The target is a DUF3575 domain-containing protein from Weeksellaceae.

Target sequence: LPNDSEVNLEEVELGGSNATLETRFYLGKKGYGQGFYLAPYYRYSTFKVSNFTETIDMETNGVVYDTVDVTFKGNSSAHSAGLLIGAQWFLGKKDNFVLDAWFLGAHYGTSTGDLDGITDRPLTSVEQQQVQDELDNLDIPVVKYKATVNANGANLKVDGPWAGLRAGISLGYRF

Starting binder: MYVEVRLTFSDSDGRSLTIVFPPNDDGDPVKIELTDPDGKAVTQNNGGRRIARLQFDFDREVPNPFALLLSRLARRR

Modelled complex:
Amino acid sequence: LPNDSEVNLEEVELGGSNATLETRFYLGKKGYGQGFYLAPYYRYSTFKVSNFTETIDMETNGVVYDTVDVTFKGNSSAHSAGLLIGAQWFLGKKDNFVLDAWFLGAHYGTSTGDLDGITDRPLTSVEQQQVQDELDNLDIPVVKYKATVNANGANLKVDGPWAGLRAGISLGYRF
Amino acid sequence: MYVEVRLTFSDSDGRSLTIVFPPNDDGDPVKIELTDPDGKAVTQNNGGRRIARLQFDFDREVPNPFALLLSRLARRR
């Protein structure tokens, strides 16, 4: 059977992951991972995108004469550090229940990223400048980026802050 | 004072793996904790005791610069 174009869906792939190194300093006298803790931590984060397509208008003297689709893919990584505050207790007659609560964690750092766009057709030198101007004029106040345009597309180098918040609770049973 | 080091690998689906390096006086070399997207977790250590856990974990980053750039590309018209 031929391709079923009615079911052709554009697929944008987004994903992220973290590696977090955390040291808990338990502050009480009970020992063995009980009581309030302070936990400085470091986090390495990644984020990916693919199949993100945008249309750019090509114009001459204010009149649009064509459009070009640009499909982006890229990745970014971030380094951050923070502090987590929480408490853990073992409960019950045999210390069978474990209650762990991280009341609040916050981290801050920086990220870098690389985004590559590929056009659906080659760009003329005039079109390249037009795309360059469009990319240079994106209004993104917290992000620093640099766009480089060629005949086959564009590359954007991206830098910015990276921050987050954590909180949670866990209840467990030890067999 | 007791000190515990934890190394966690996690993804956006909520799956995670944590390696817990026990305190010097614990005697165990490492503990492994696996968490699924539903917040269910199982911890195994060398002592043979298992811990079955249910957790709620809020862990959120502010708009990452990469995603913000993509959003502005989408709205640039």

The structures and binding effects described here may be plausible, but all are computed rather than measured.

The binder's F58 rests on target L165, and its L70 on target V49, F52 and L115. Relative to the starting design, would the edits F58D and L70F be expected to raise or lower binding? Neither; predicted binding is about the same, so the start remains the current lead. D58 loses the L165 contact but keeps a backbone hydrogen bond to target A167, while F70 occupies leucine's hydrophobic patch. Strand pairing may matter more than the side chain at 58.

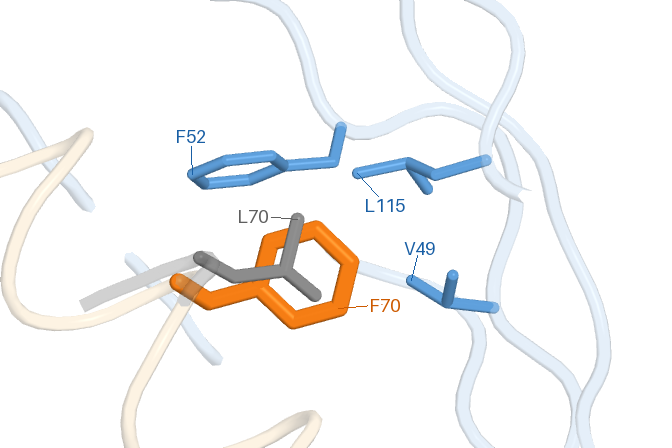
L70F beside target V49, F52 and L115, with the old side chain gray, the new one orange and target residues blue. Dashes in these pictures mark polar contacts in a single prediction; the text follows the consensus of the predictions, so the two can differ.

In the binder's first strand, V3 touches target F25; in its helix, A74 grazes target F52 and E54. Do V3H and A74Y damage the interface? No, binding is predicted to hold. The histidine reaches target T23 as well as F25, and the tyrosine meets target V7 and F52. Nearby helix contacts with target L138 and I56 disappear, perhaps offsetting these additions.

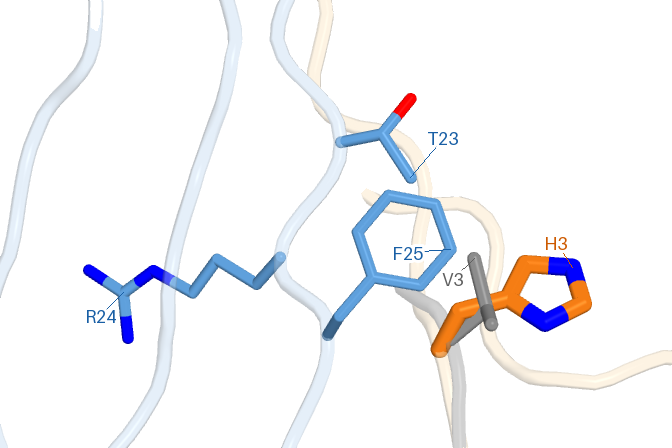
V3H with target T23, R24 and F25.

Early in the binder's helix, P65 lies against target V143, G160, P161 and W162. Does P65L raise binding? It doesn't; modelled binding is flat. Leucine keeps V143 and G160 but exchanges the other partners for target S111 and V158, apparently an even trade.

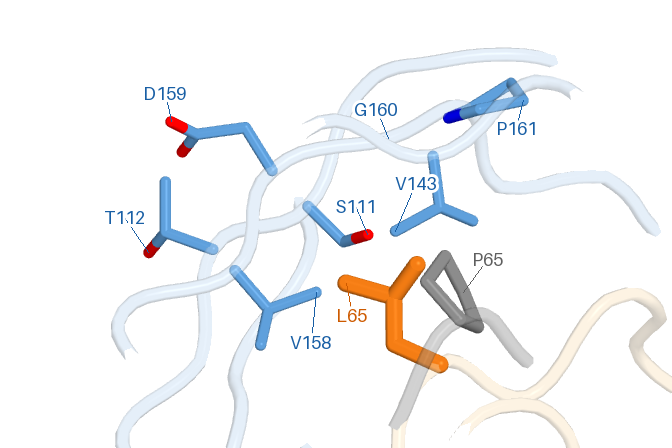
P65L among target S111, V143, V158, G160 and P161.

The binder's helical R72 leans on target I140 and hydrogen-bonds to the backbone of target D139. Would R72Q be expected to strengthen or weaken binding? Neither, most likely. Glutamine loses the hydrogen bond but stays against I140, suggesting that this bond contributes little.

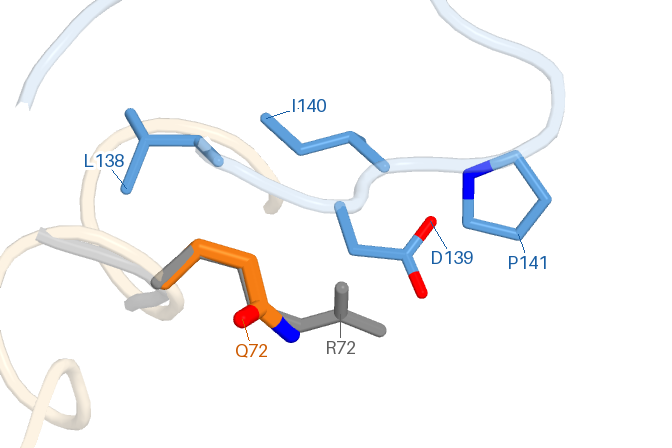
R72Q beside target L138, D139, I140 and P141.

D59, in the binder's fifth strand, forms salt bridges with target R43 and R166. Does D59W harm the interface? No, predicted binding holds. Both bridges go, but tryptophan lies against R166. An aromatic ring can interact favorably with arginine, which may compensate.

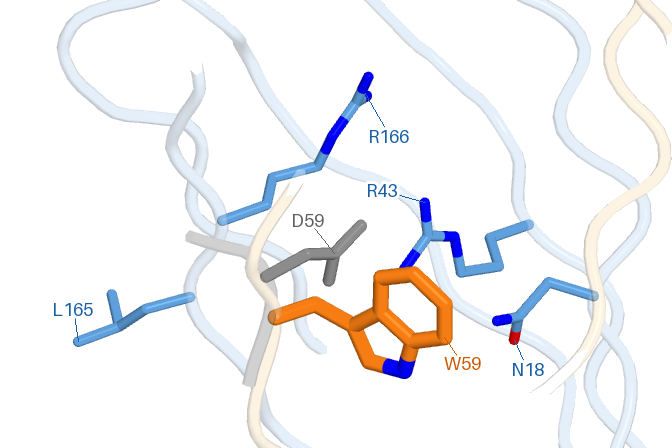
D59W with target N18, R43, L165 and R166.

The binder's L70 sits among target V49, F52 and L115, while its A74 skims target F52 and E54. Do L70E and A74F raise binding? They don't; computed binding stays level. Glutamate finds no lasting partner, as might be expected of a charge beside a hydrophobic patch, and phenylalanine only brushes target I56. The contacts do not explain why losing leucine's packing is tolerated.

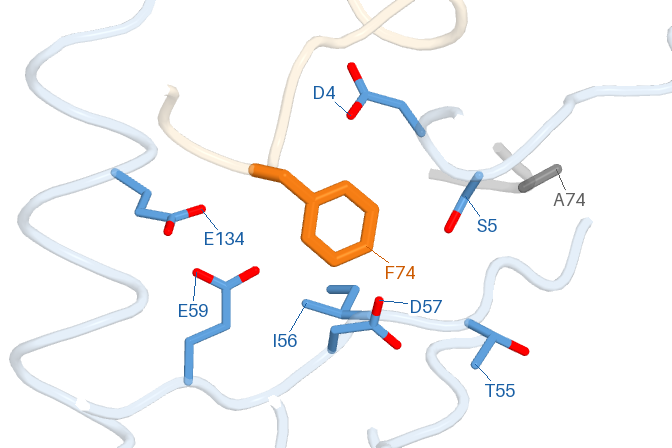
A74F near target T55, I56 and E134, with the old binder laid onto the new pose.

The binder's strand residue I51 contacts target G172 and R174, and its helix residue L69 contacts target L115, I140 and L156. Compared with the current lead, would I51K and L69Y raise or lower binding? Neither; the prediction is essentially unchanged. Lysine retains only R174, a like charge. Tyrosine leaves L115, adds target L138 and Y145, and hydrogen-bonds to the backbone of target L135. This pocket seems to have room for a ring, though the edits could be masking each other.

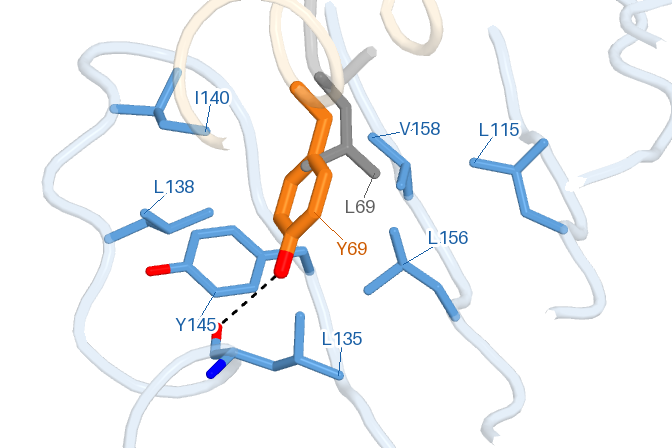
L69Y among target L115, L135, L138, I140, Y145 and L156.

The binder's P65 nestles against target V143 and G160 through W162, and its A74 scarcely reaches target F52 and E54. Would P65M with A74N damage the interface? No, binding is expected to hold. Methionine keeps proline's partners except W162, and asparagine settles against E54. Together with the leucine mutant, this suggests that position 65 accepts various nonpolar side chains.

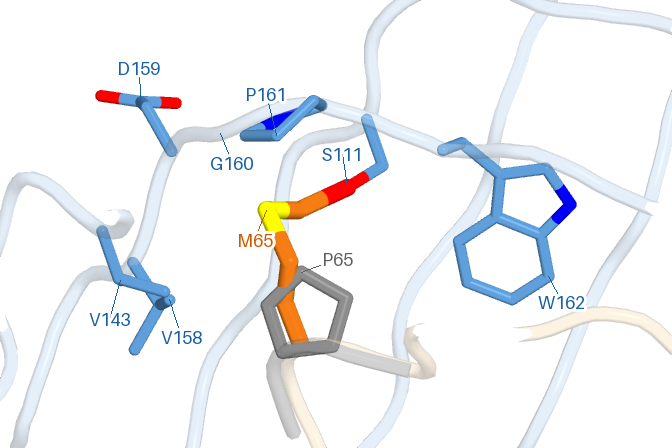
P65M with target V143, G160, P161 and W162.

In the binder's tail, R76 touches target I56, hydrogen-bonds to the backbone of target T55 and pairs with target E134, while R77 pairs with target E54. Do R76S and R77M increase binding? They don't; predicted binding is flat. Serine only grazes target L138, and methionine lies on target I56 and F72. New hydrophobic contact may make up for the lost salt bridges.

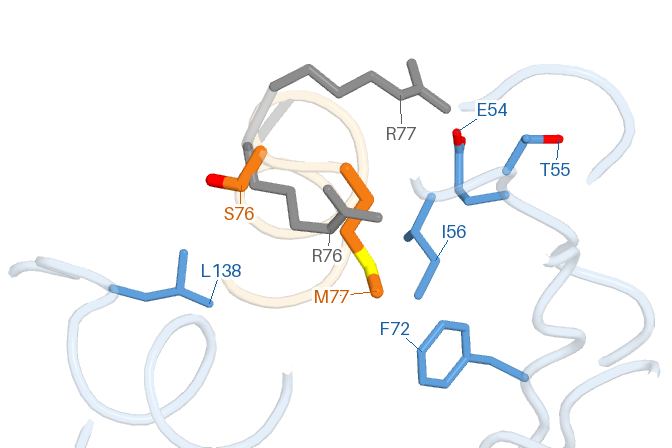
R76S and R77M near target E54, I56, F72 and L138, with the old binder laid onto the new pose.

At the start of the binder's fifth strand, R49 sits against the like-charged target R174 and hydrogen-bonds to the backbone of target F175; nearby I51 touches target G172 and R174. Would R49Y and I51W be expected to raise or lower binding? Neither; it likely stays as it is. Tyrosine makes no stable contact, while tryptophan adds target V98. Any relief from repulsion may be cancelled by the loss of arginine's contacts.

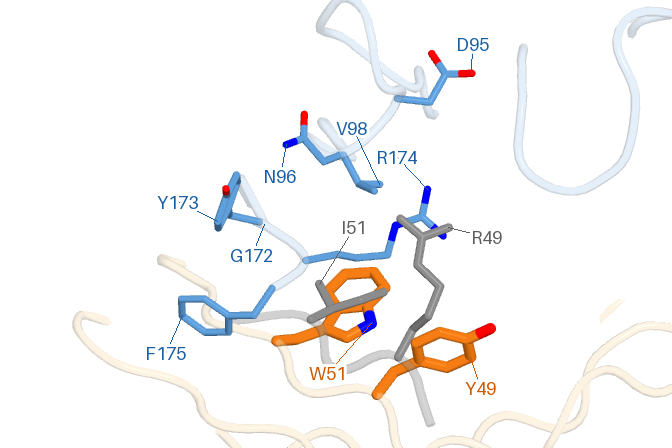
R49Y and I51W beside target V98, G172, R174 and F175.

The binder's loop residue D28 has no regular target partner, while its strand residue A52 pairs with the backbone of target Y173 and touches target F175. Do D28E and A52D damage the interface? No, they are predicted to benefit binding, and this mutant becomes the current lead. D52 keeps alanine's contacts, and the longer E28 reaches target Y32. That reach may help, but neither edit is tested alone. Binder E4 also gains a hydrogen bond to Y32, though it does so in several neutral mutants too.

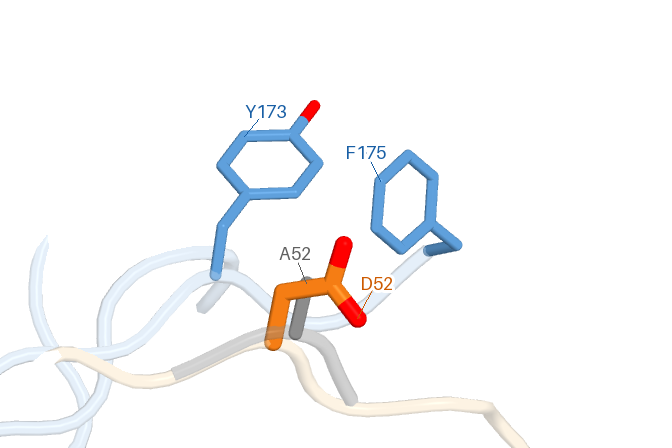
A52D with target Y173 and F175.

The binder's R49 still lies against target R174, bonding to the backbone there and at F175. Its helical F66 fills a broad target pocket that includes F47, V49, G74 through S76, L115 and V158. Do R49E and F66L raise binding? They do, in the prediction, and both are carried forward. E49 has no persistent contact. Leucine covers less of the pocket but keeps F47 and L115, and binder A67 now meets F47. Since removing the positive charge in the R49Y mutant brought no predicted gain, reversing it near R174 may matter, or leucine may let the helix settle better; the effects cannot be separated.

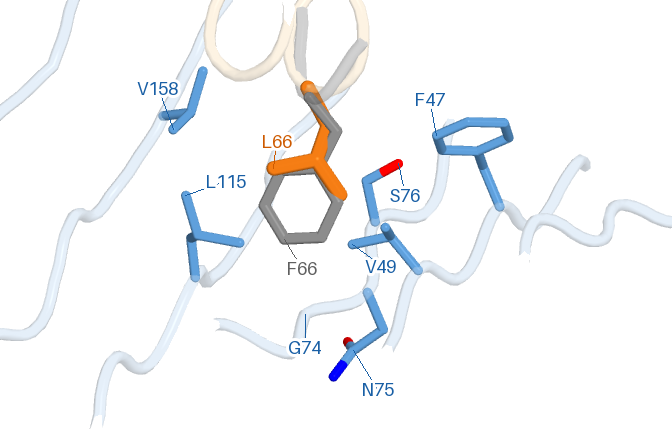
F66L among target F47, V49, N75, S76, L115 and V158.

The binder's strand residue R53 touches target G172, and its tail residue R76 now forms salt bridges with target E54 and E134 while contacting T55 and I56. Relative to the current lead, would R53I and R76F raise or lower binding? Lower it, by prediction, so the mutant is dropped. Phenylalanine rests on target E134 and L138 without the bridges. I53 contacts target F97, L171 and Y173, and the backbone pairing shifts: binder I51 and I53 bond to target Y173 and L171, previously the partners of binder D52 and L54. The strand seems to slip by a residue, perhaps to bury the isoleucine. Losing R76 was tolerated earlier, which points toward this slip without proving it responsible.

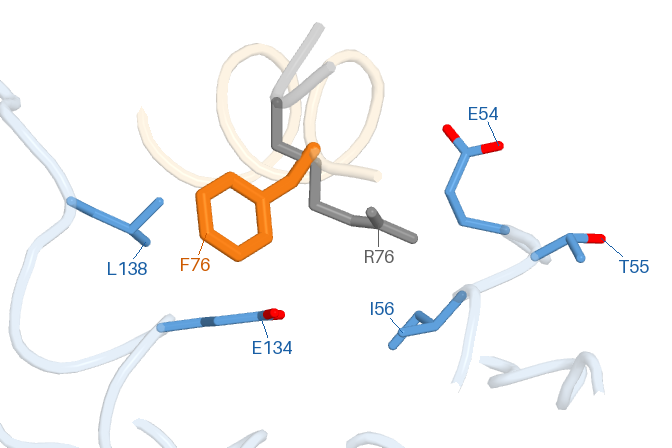
R76F near target E54, I56, E134 and L138.

N64, linking the binder's fifth strand to its helix, contacts target F47 and W162. Does N64S hurt the interface? No, modelled binding holds, and the current lead stays. The shorter serine keeps W162 and gives up F47, so that contact is probably dispensable.

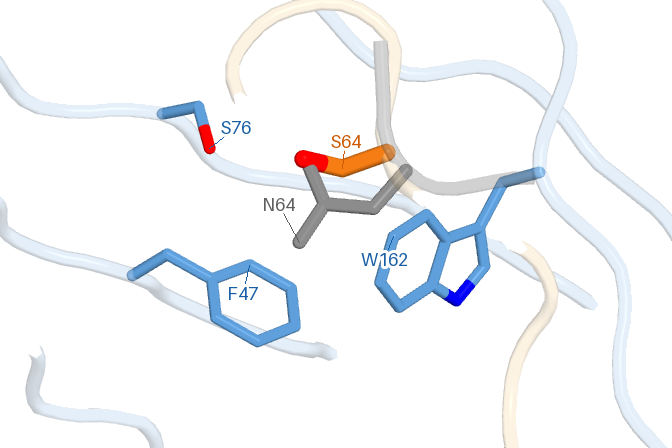
N64S with target F47, S76 and W162.

P63 ends the binder's fifth strand and makes only glancing contact with target P161 and W162. Does P63F raise binding? It is predicted to, and this mutant becomes the current lead. Phenylalanine lies against target V142, V143 and P161, and its backbone hydrogen-bonds to target A163. This single edit probably helps in two ways: the ring covers a hydrophobic patch, and replacing proline supplies a backbone NH that can extend strand pairing.

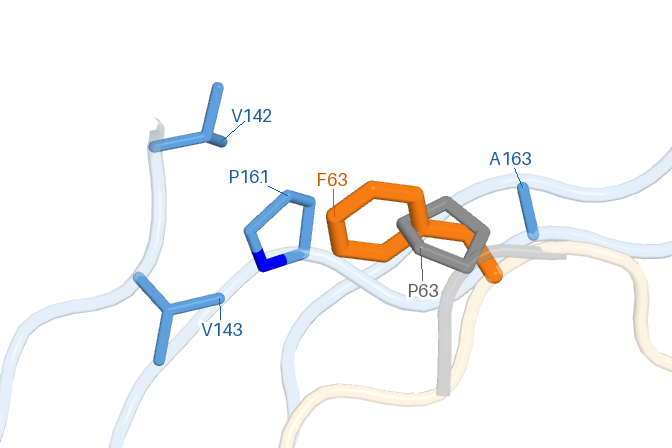
P63F with target V142, V143, P161 and A163.

The binder's Y2 pairs with the backbone of target Y26 and touches target G31 and Y32; its loop residue P22 also touches Y32. Would Y2Q and P22F be expected to raise or lower binding? Neither; predicted binding is about the same, and the edits are not kept. Glutamine preserves the pairing and adds a hydrogen bond to Y32's backbone, while F22 finds no settled partner and binder E4 and P23 lose Y32. The gains and losses plausibly balance.

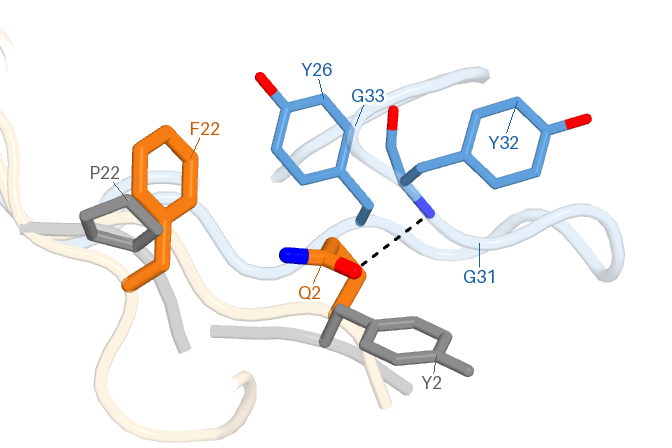
Y2Q and P22F beside target Y26, G31, Y32 and G33.

The best design overall carries D28E, R49E, A52D, P63F and F66L. It is predicted to bind far better than the start, with a confidently modelled interface.

Final binder: MYVEVRLTFSDSDGRSLTIVFPPNDDGEPVKIELTDPDGKAVTQNNGGERIDRLQFDFDREVFNPLALLLSRLARRR

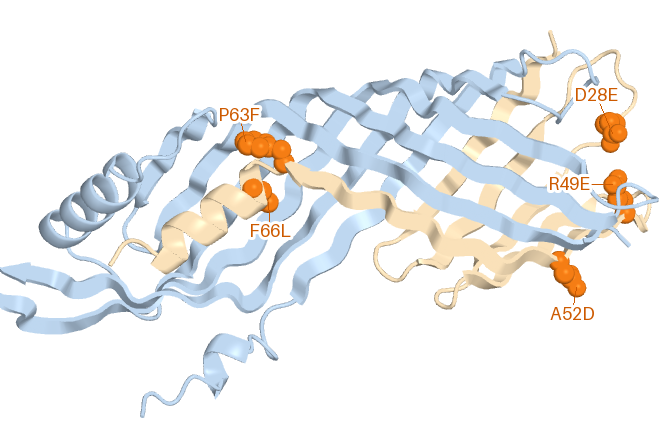
The whole final complex, with the target pale blue, the binder pale orange and side chains that differ from the start as orange spheres.

The predictions favor a binder that pairs backbones along two target strands: binder residues 2 to 12 with target G16 to Y26, and binder residues 50 to 63 with target A163 to F175. Several side chains along these strands can vary as long as the pairing survives. The clearest preference is at binder position 63, for a large hydrophobic residue with a free backbone NH in place of proline. Acidic residues at binder positions 28 and 52 are favored as a pair, as is glutamate at 49 with leucine at 66.

On the binder's helix, the favored design places nonpolar side chains at 65, 66, 69, 70 and 73 against the target surface around F47, F52, L115, I140 and V143, although 70 tolerates a charge and extra bulk brings no predicted gain where tried. The combination to avoid is hydrophobic replacement of both binder R53 and R76, which in the model shifts the strand pairing and removes the salt bridges from position 76.